Substitutions in a minibinder against nucleoredoxin-like protein 2

The target is nucleoredoxin-like protein 2.

Target sequence: MDFLSGVTLFKADGSSGLADNILSEKDFVLYYFSAHWCPPCRQFTPVLKEFYEVVKDSGVEVIFISSDRSHEDMISYMKEAHGDWYCLEYGSALVTKLKEKFGIRGIPTLIVCRKDGSLVTSSGRNHVSEKEPSAAVADWRK

Starting binder sequence: SNYTKRELVEMLVEDLNELKSLLDIAEGMGLYSDLVSEIQQAHDTIYNWYEENKGGEFDAQVLREFIALLKKIIQFMKDYLIEEGYN

Computed backbone of the complex, before any changes:
């Protein structure tokens, strides 16, 4: 059971779609917990963007889950620094539920899941920072 | 306004301790709102960053940004707890 069933995902430009459709051909969903007020997040985001550019056509999608203090800050952060990926709606109750589900204590945190919601790793930030993108994805497939 | 790096680290640790004390007070009062949870997350973010970097050299600009954030959150928490009945 995918906890994103019936959920609408958004891009920075306001375009949107159902997660079921967006994720239908993806192998991995990367849940990116982040915020602009957090300097380590601002340092990591471009690294994730470069990673995503290499692997986005290899069945990888990113969903940003914002801890920004306003909708405007969330969108501004995405436009300034993020790759062309998706986010949850600002203020969605699912934000809190995903933080509880994955035990999120601090940010940045990158959780790697298969499309069916099963956990691959909670250490996605380290994998993205330390491995070549294609190698990281190959490891996740094992 | 021109603090040494050592002084910034001491300020960060003091502010983290104060925020933790305020969060503990909120818990003792039964305050479990999404707002308190987000402040706990901000505390944990800064604390984890401190722990990851204390064996090496701290980035002074990150120290200054986190201290500024902590001071805003601490003042907010003090006001919030008074409004909720803390004396």
């Amino acid at each position: 059971m995918d906890f994103l069933s019936g959920v609408t995902l958004f891009k920075a430009d306001g375009s949107s779609g159902l997660a079921d459709n967006i994720l239908s051909e993806k192998d991995f969903v990367l849940y990116y917990f982040s915020a602009h007020w957090c300097p380590p997040c601002r340092q990591f985001t471009p690294v994730l963007k470069e990673f995503y550019e290499v692997v986005k056509d290899s069945g990888v999608e990113v969903i940003f889950i914002s801890s920004d203090r306003s909708h405007e800050d969330m969108i501004s952060y995405m436009k300034e620094a993020h790759g062309d990926w998706y986010c949850l709606e600002y203020g969605s109750a699912l934000v809190t539920k995903l933080k509880e589900k994955f035990g999120i204590r601090g940010i940045p945190t990158l959780i790697v899941c298969r499309k069916d919601g099963s956990l691959v790793t909670s250490s996605g930030r380290n994998h993205v920072s330390e491995k070549e993108p294609s190698a990281a994805v190959a490891d996740w497939r094992k | 306004s021109n603090y040494t790096k050592r002084e910034l680290v001491e300020m960060l640790v003091e502010d983290l301790n104060e925020l933790k004390s305020l969060l503990d007070i909120a818990e003792g009062m039964g305050l479990y709102s999404d707002l308190v949870s987000e402040i706990q997350q901000a505390h944990d973010t800064i604390y984890n960053w401190y722990e990851e970097n204390k064996g090496g050299e701290f980035d002074a600009q990150v120290l200054r940004e986190f201290i500024a954030l902590l001071k805003k959150i601490i003042q907010f928490m003090k006001d919030y707890l008074i409004e909720e009945g803390y004396n």

All structures and effects on binding are computed, judged from a predicted interface rather than measured.

1. Q: Binder Thr45, in helix 2, rests against target Trp37 and Ile107 and hydrogen-bonds to the Ile107 backbone. What does Thr45→Val do? A: The variant is a far poorer predicted binder, and Thr45 stays. Valine has nearly the same shape and touches both residues, but lacks the hydroxyl. Covering a polar backbone group without offering it a hydrogen bond is probably costly.

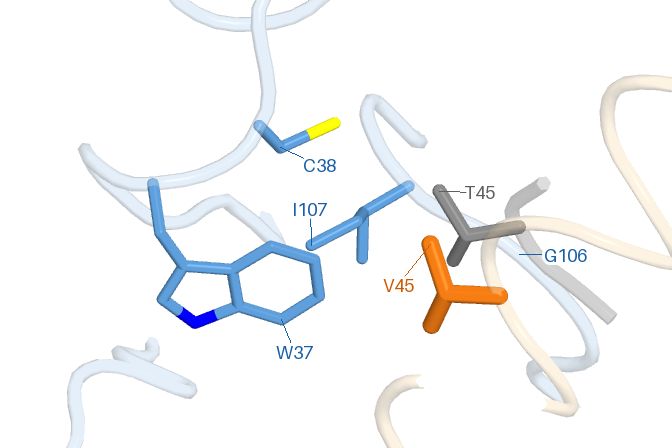
Thr45→Val, with the old side chain in gray, the new one in orange, and target Trp37, Cys38, Gly106 and Ile107 in blue. Only one of the repeated predictions is pictured each time, with dashes for its possible hydrogen bonds; the discussion ignores those that don't recur across predictions.

2. Q: How does Thr45→Trp fare, putting a large ring where threonine meets target Trp37 and Ile107? A: The calculation strongly disfavors it, and it is dropped. The binder cannot be placed reliably, so there are no new contacts to interpret. Tryptophan may simply be too bulky here.

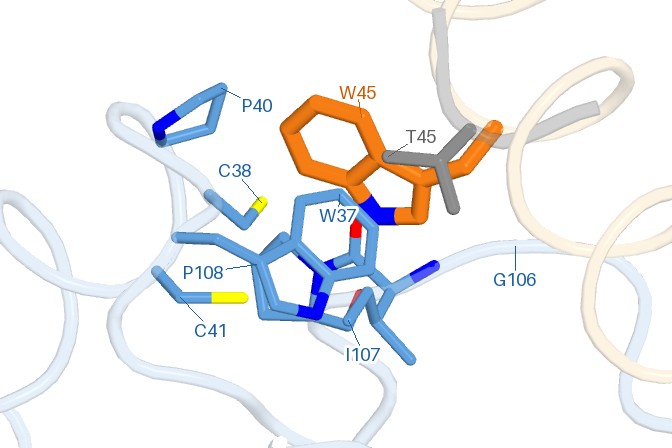
Thr45→Trp overlaid on the earlier design's pose, near target Trp37, Cys38, Pro40 and Ile107.

3. Q: Binder Glu38, in helix 2, has no consistent partner on the target. What comes of Glu38→Trp? A: The ranking is about the same, so Glu38 remains. Tryptophan lies against target Trp37 and Arg69 and hydrogen-bonds to the Ser67 backbone. Among other shifts, binder Thr45 loses its hydrogen bond, so gains and losses may cancel.

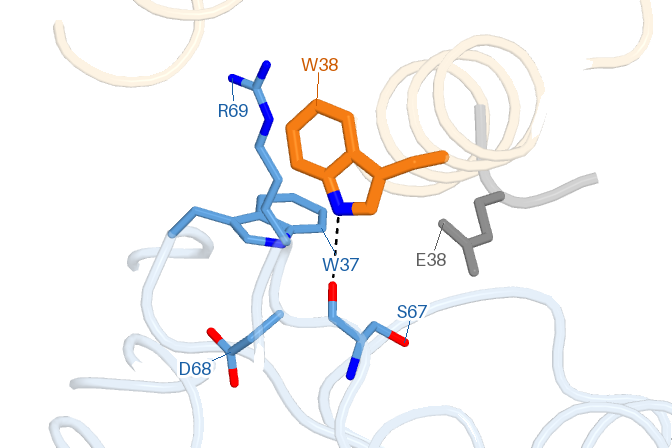
Glu38→Trp beside target Trp37, Ser67, Asp68 and Arg69.

4. Q: Binder Phe76, in helix 3, also lacks a lasting target contact. Does Phe76→Glu matter? A: The modelled interface improves, and this becomes the best design so far. Glutamate forms a salt bridge with target Arg69, which likely explains the gain. Binder Lys72 now sits near that arginine too, and the new acid may ease the repulsion between them.

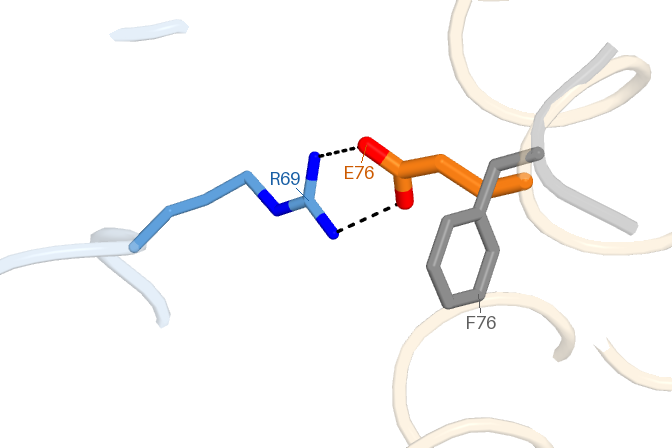
Phe76→Glu with target Arg69.

5. Q: Binder Phe66, in helix 3, covers target Pro39 and Pro40. What happens with Phe66→Ile? A: It ranks far below the best design so far and is set aside. Isoleucine touches Pro39 but no longer reaches Pro40. Aromatic faces stack well on proline rings, and a shorter, branched side chain probably cannot span the pair.

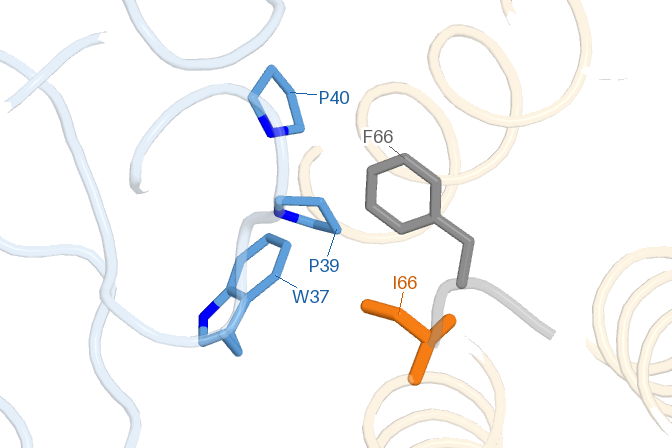
Phe66→Ile near target Trp37, Pro39 and Pro40.

6. Q: Binder Leu69, in helix 3, leans on target Trp37. How does the complex respond to Leu69→Glu? A: The substitution is predicted to destabilize it, so leucine is retained. Glutamate still touches Trp37, but packing is lost between binder Asp44 and target Arg105, and between binder Trp49 and target Pro40. A carboxylate probably pays a price for shedding water beside the tryptophan ring.

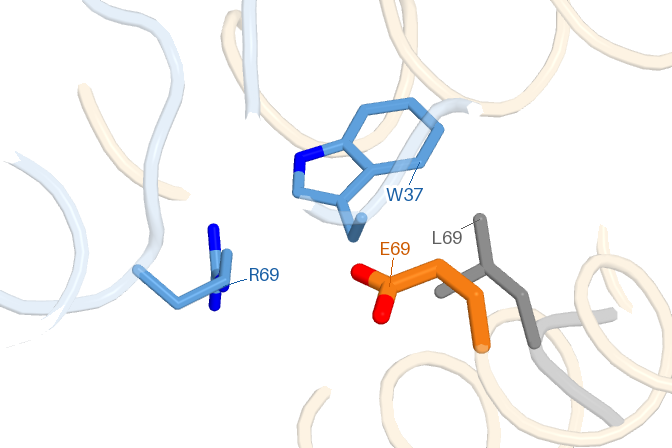
Binder Leu69→Glu with target Trp37 and Arg69.

7. Q: Binder Ala42, in helix 2, touches target Trp37 in the best design so far. What is the effect of Ala42→Ile? A: The variant is a better predicted binder, and Ile42 is carried forward with Glu76. Isoleucine keeps the Trp37 contact, while binder Glu38 now packs against target Arg69. The larger hydrophobic side chain likely fills the space beside the ring more completely.

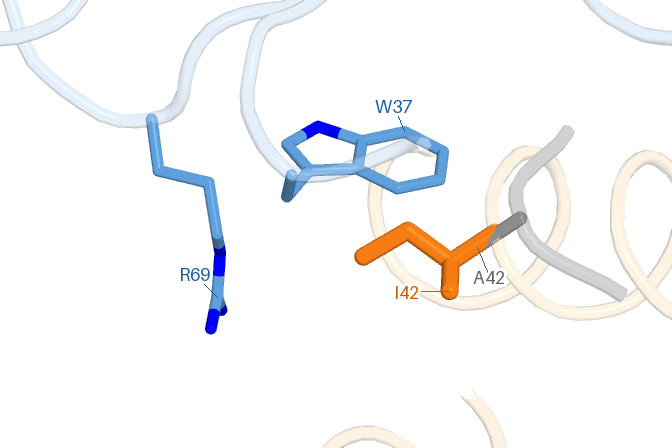
Ala42→Ile beside target Trp37 and Arg69.

8. Q: Binder Gln41, in helix 2, hydrogen-bonds to target Ser67 and Lys99 and lies along that lysine. Where does Gln41→Phe rank? A: It ranks higher, and Phe41 joins the best design so far. The ring contacts target Ser67, Lys99, Ile104, Gly106 and Ile107, and binder Asn48 gains a hydrogen bond to the backbone of target Arg105. These gains apparently outweigh losing glutamine's hydrogen bonds and a salt bridge from binder Glu52 to target Arg125.

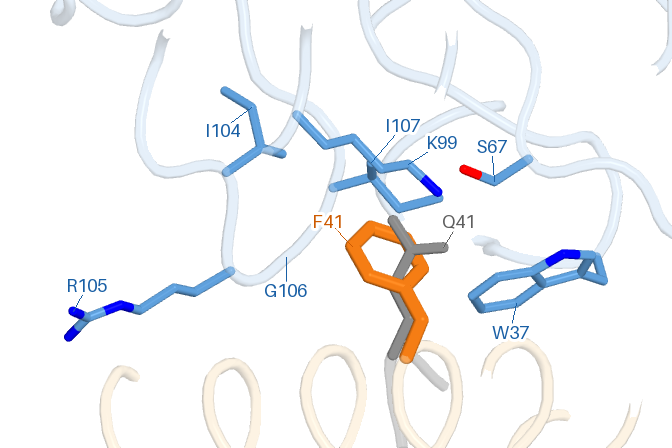
Gln41→Phe among target Ser67, Lys99, Ile104, Gly106 and Ile107.

9. Q: What does Leu69→Tyr do where the binder's leucine meets target Trp37? A: The calculation shows no real preference, and leucine stays. Tyrosine also rests on Trp37, and binder Lys72 is no longer close to target Arg69. Either an aromatic or an aliphatic surface seems to serve here.

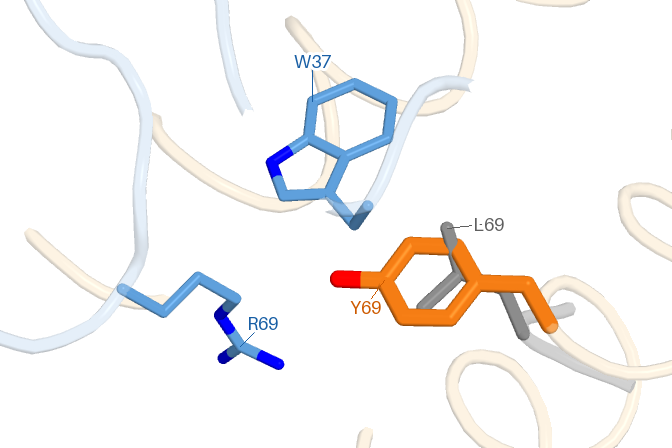
Binder Leu69→Tyr near target Trp37 and Arg69.

10. Q: Binder Ile42 sits against target Trp37. Does the more flexible side chain of Ile42→Met make a difference? A: The two rank about level, so Ile42 is kept. Methionine touches both Trp37 and Arg69 of the target. The extra contact appears to add little once the tryptophan is covered.

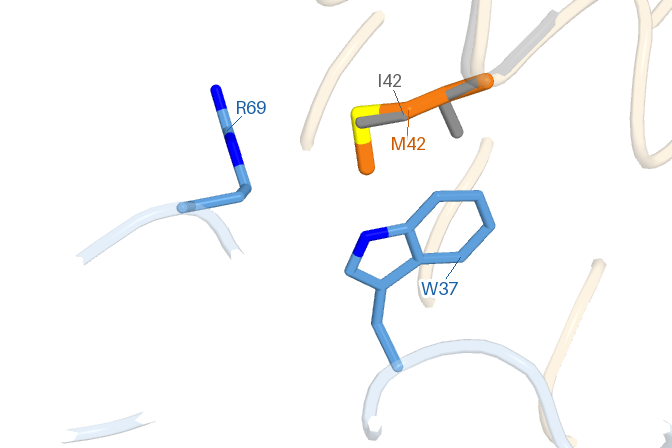
Ile42→Met with target Trp37 and Arg69.

11. Q: Binder Arg6, in helix 1, makes no regular contact with the target. What follows from Arg6→Lys? A: Predicted binding is essentially unchanged, and Arg6 remains. Lysine finds no partner either, so the swap presumably just preserves a positive charge away from the interface.

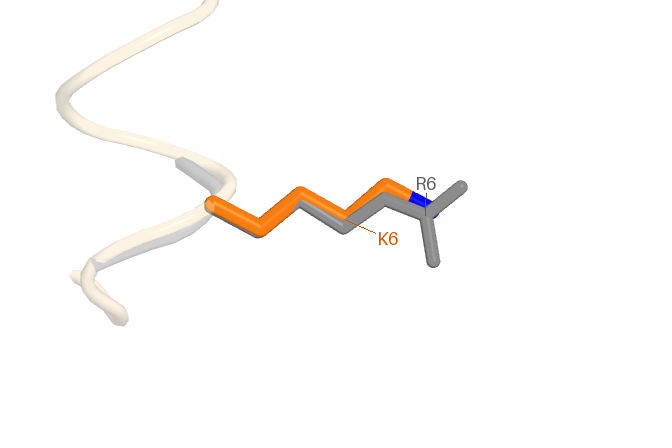
Arg6→Lys, with no target residue near enough to draw.

12. Q: Binder Asp59, in a loop, only grazes target Gln43. What does the charge reversal Asp59→Arg bring? A: The ranking hardly moves, and the substitution is not adopted. Arginine likewise just brushes Gln43, while binder Val62 loses contact with target Pro40. The position is probably too peripheral for its charge to matter.

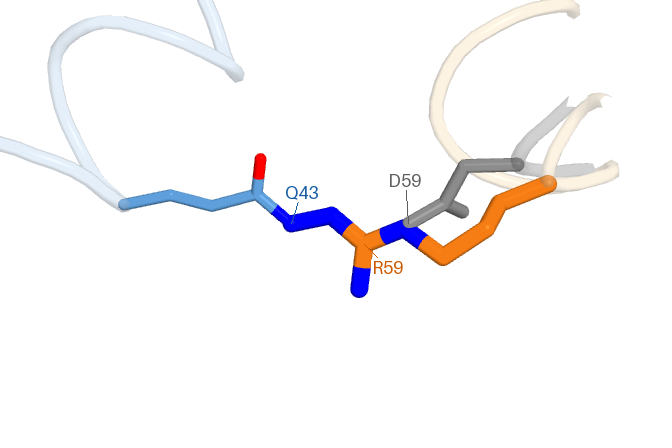
Asp59→Arg beside target Gln43.

13. Q: How does Leu69→Met compare at the binder leucine's contact with target Trp37? A: It is a comparable predicted binder, and Leu69 stays. Methionine maintains the contact, and binder Ile42 now reaches target Arg69. Together with tyrosine and glutamate, this suggests that the site accepts various shapes with enough nonpolar surface, but tolerates an acid less well.

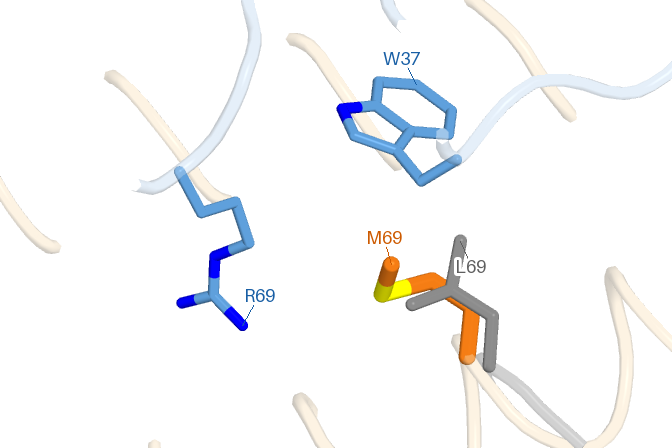
Binder Leu69→Met with target Trp37 and Arg69.

14. Q: Binder Ile42 packs against target Trp37, with target Arg69 nearby. What results from Ile42→Asp? A: The modelled interface deteriorates sharply, so isoleucine is retained. Aspartate touches Trp37 and forms a salt bridge with Arg69, but binder Glu38 loses its own bridge to that arginine. One ion pair thus replaces another, probably at the expense of hydrophobic cover on Trp37.

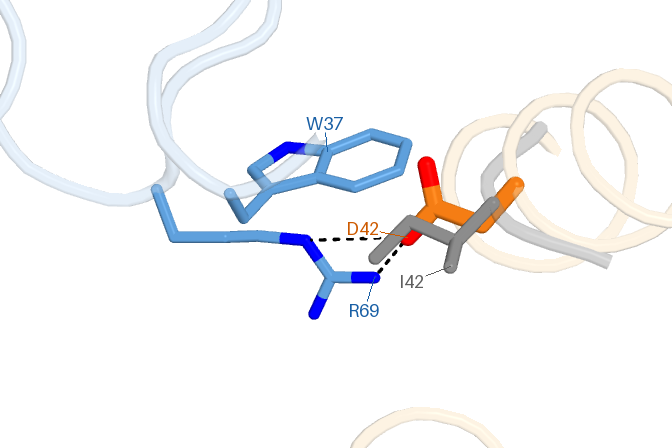
Ile42→Asp near target Trp37 and Arg69.

15. Q: Binder Asn2, in the loop at the start of the chain, has no settled target contact. Does Asn2→Lys change the prediction? A: The result is about even, and Asn2 is left in place. Lysine does not engage the target either, and its charge is likely too distant to count.

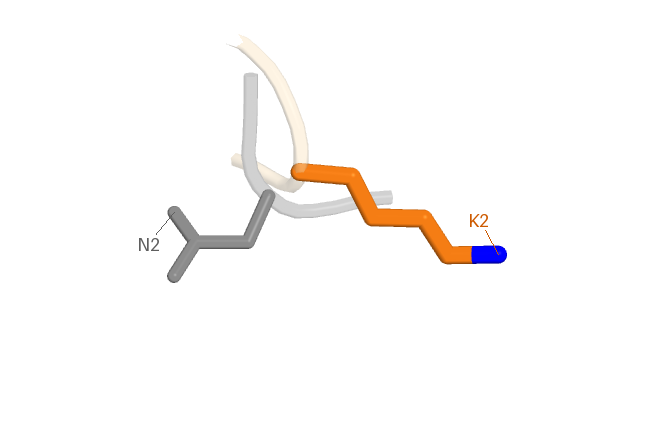
Asn2→Lys, with no target residue within drawing range.

16. Q: Binder Thr45 still touches target Trp37 and Ile107 and bonds to the latter's backbone. How does Thr45→Met fare? A: It is disfavored by the calculation and is not kept. Methionine reaches target Trp37, Cys38, Gly106 and Ile107, but the hydrogen bond is gone. Binder Phe41 also loses target Gly106, and binder Trp49 and Val62 lose target Pro40. Methionine's wider contact may only partly compensate for giving up a small side chain with a hydroxyl.

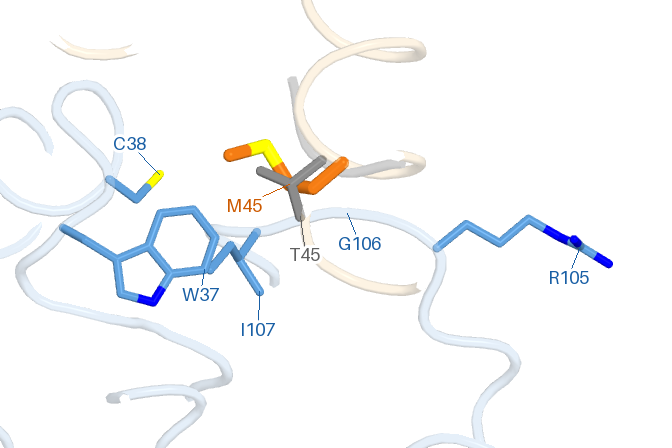
Thr45→Met among target Trp37, Cys38, Gly106 and Ile107.

17. Q: Binder Phe66 now lies over target Cys38, Pro39 and Pro40. What does Phe66→Gln do? A: The variant ranks lower, and Phe66 remains. Glutamine hydrogen-bonds to the backbone of target Trp37 but packs only against Pro39, and binder Phe41 loses target Ser67, Lys99 and Ile104. As with isoleucine, the missing aromatic face is the likely cost, perhaps softened here by the new hydrogen bond.

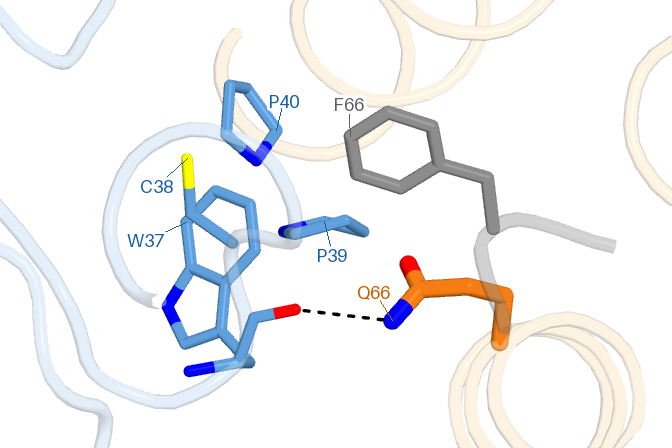
Phe66→Gln with target Trp37, Cys38, Pro39 and Pro40.

The best design overall combines Gln41→Phe, Ala42→Ile and Phe76→Glu. It is a far better predicted binder than the starting design, and its interface is modelled with confidence.

Final binder sequence: SNYTKRELVEMLVEDLNELKSLLDIAEGMGLYSDLVSEIQFIHDTIYNWYEENKGGEFDAQVLREFIALLKKIIQEMKDYLIEEGYN

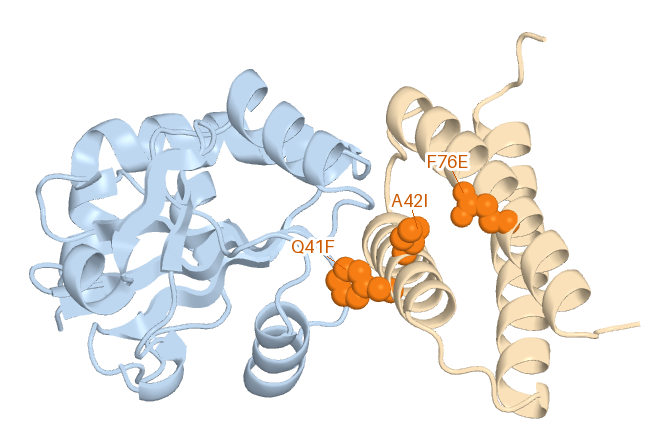
The whole final complex, with the target in pale blue, the binder in pale orange and the side chains that differ from the start as orange spheres.

For this target, the predictions favor a largely hydrophobic face on binder helices 2 and 3. Target Trp37 is best met by isoleucine or methionine at binder position 42, and by leucine, methionine or tyrosine at 69. Phenylalanine is preferred at binder position 41, against target Ser67, Lys99 and the Ile104 to Ile107 loop. It is also preferred at 66, where it covers target Pro39 and Pro40 alongside binder Trp49 and Val62. Within this face, position 45 favors threonine, which is small and can hydrogen-bond to the target's Ile107 backbone.

Around that core, the calculation favors an acid at binder position 76, which joins Glu38 in pairing with target Arg69. The model also links binder Glu65 to target Arg42 and binder Asn48 to the backbone of target Arg105, though no variant tests either position. The substitutions at binder positions 2, 6 and 59 make little predicted difference. The predictions argue against acids beside target Trp37 at binder positions 42 and 69, against removing the ring at 66, and against trading the hydroxyl at 45 for a hydrophobic group, whether small or large.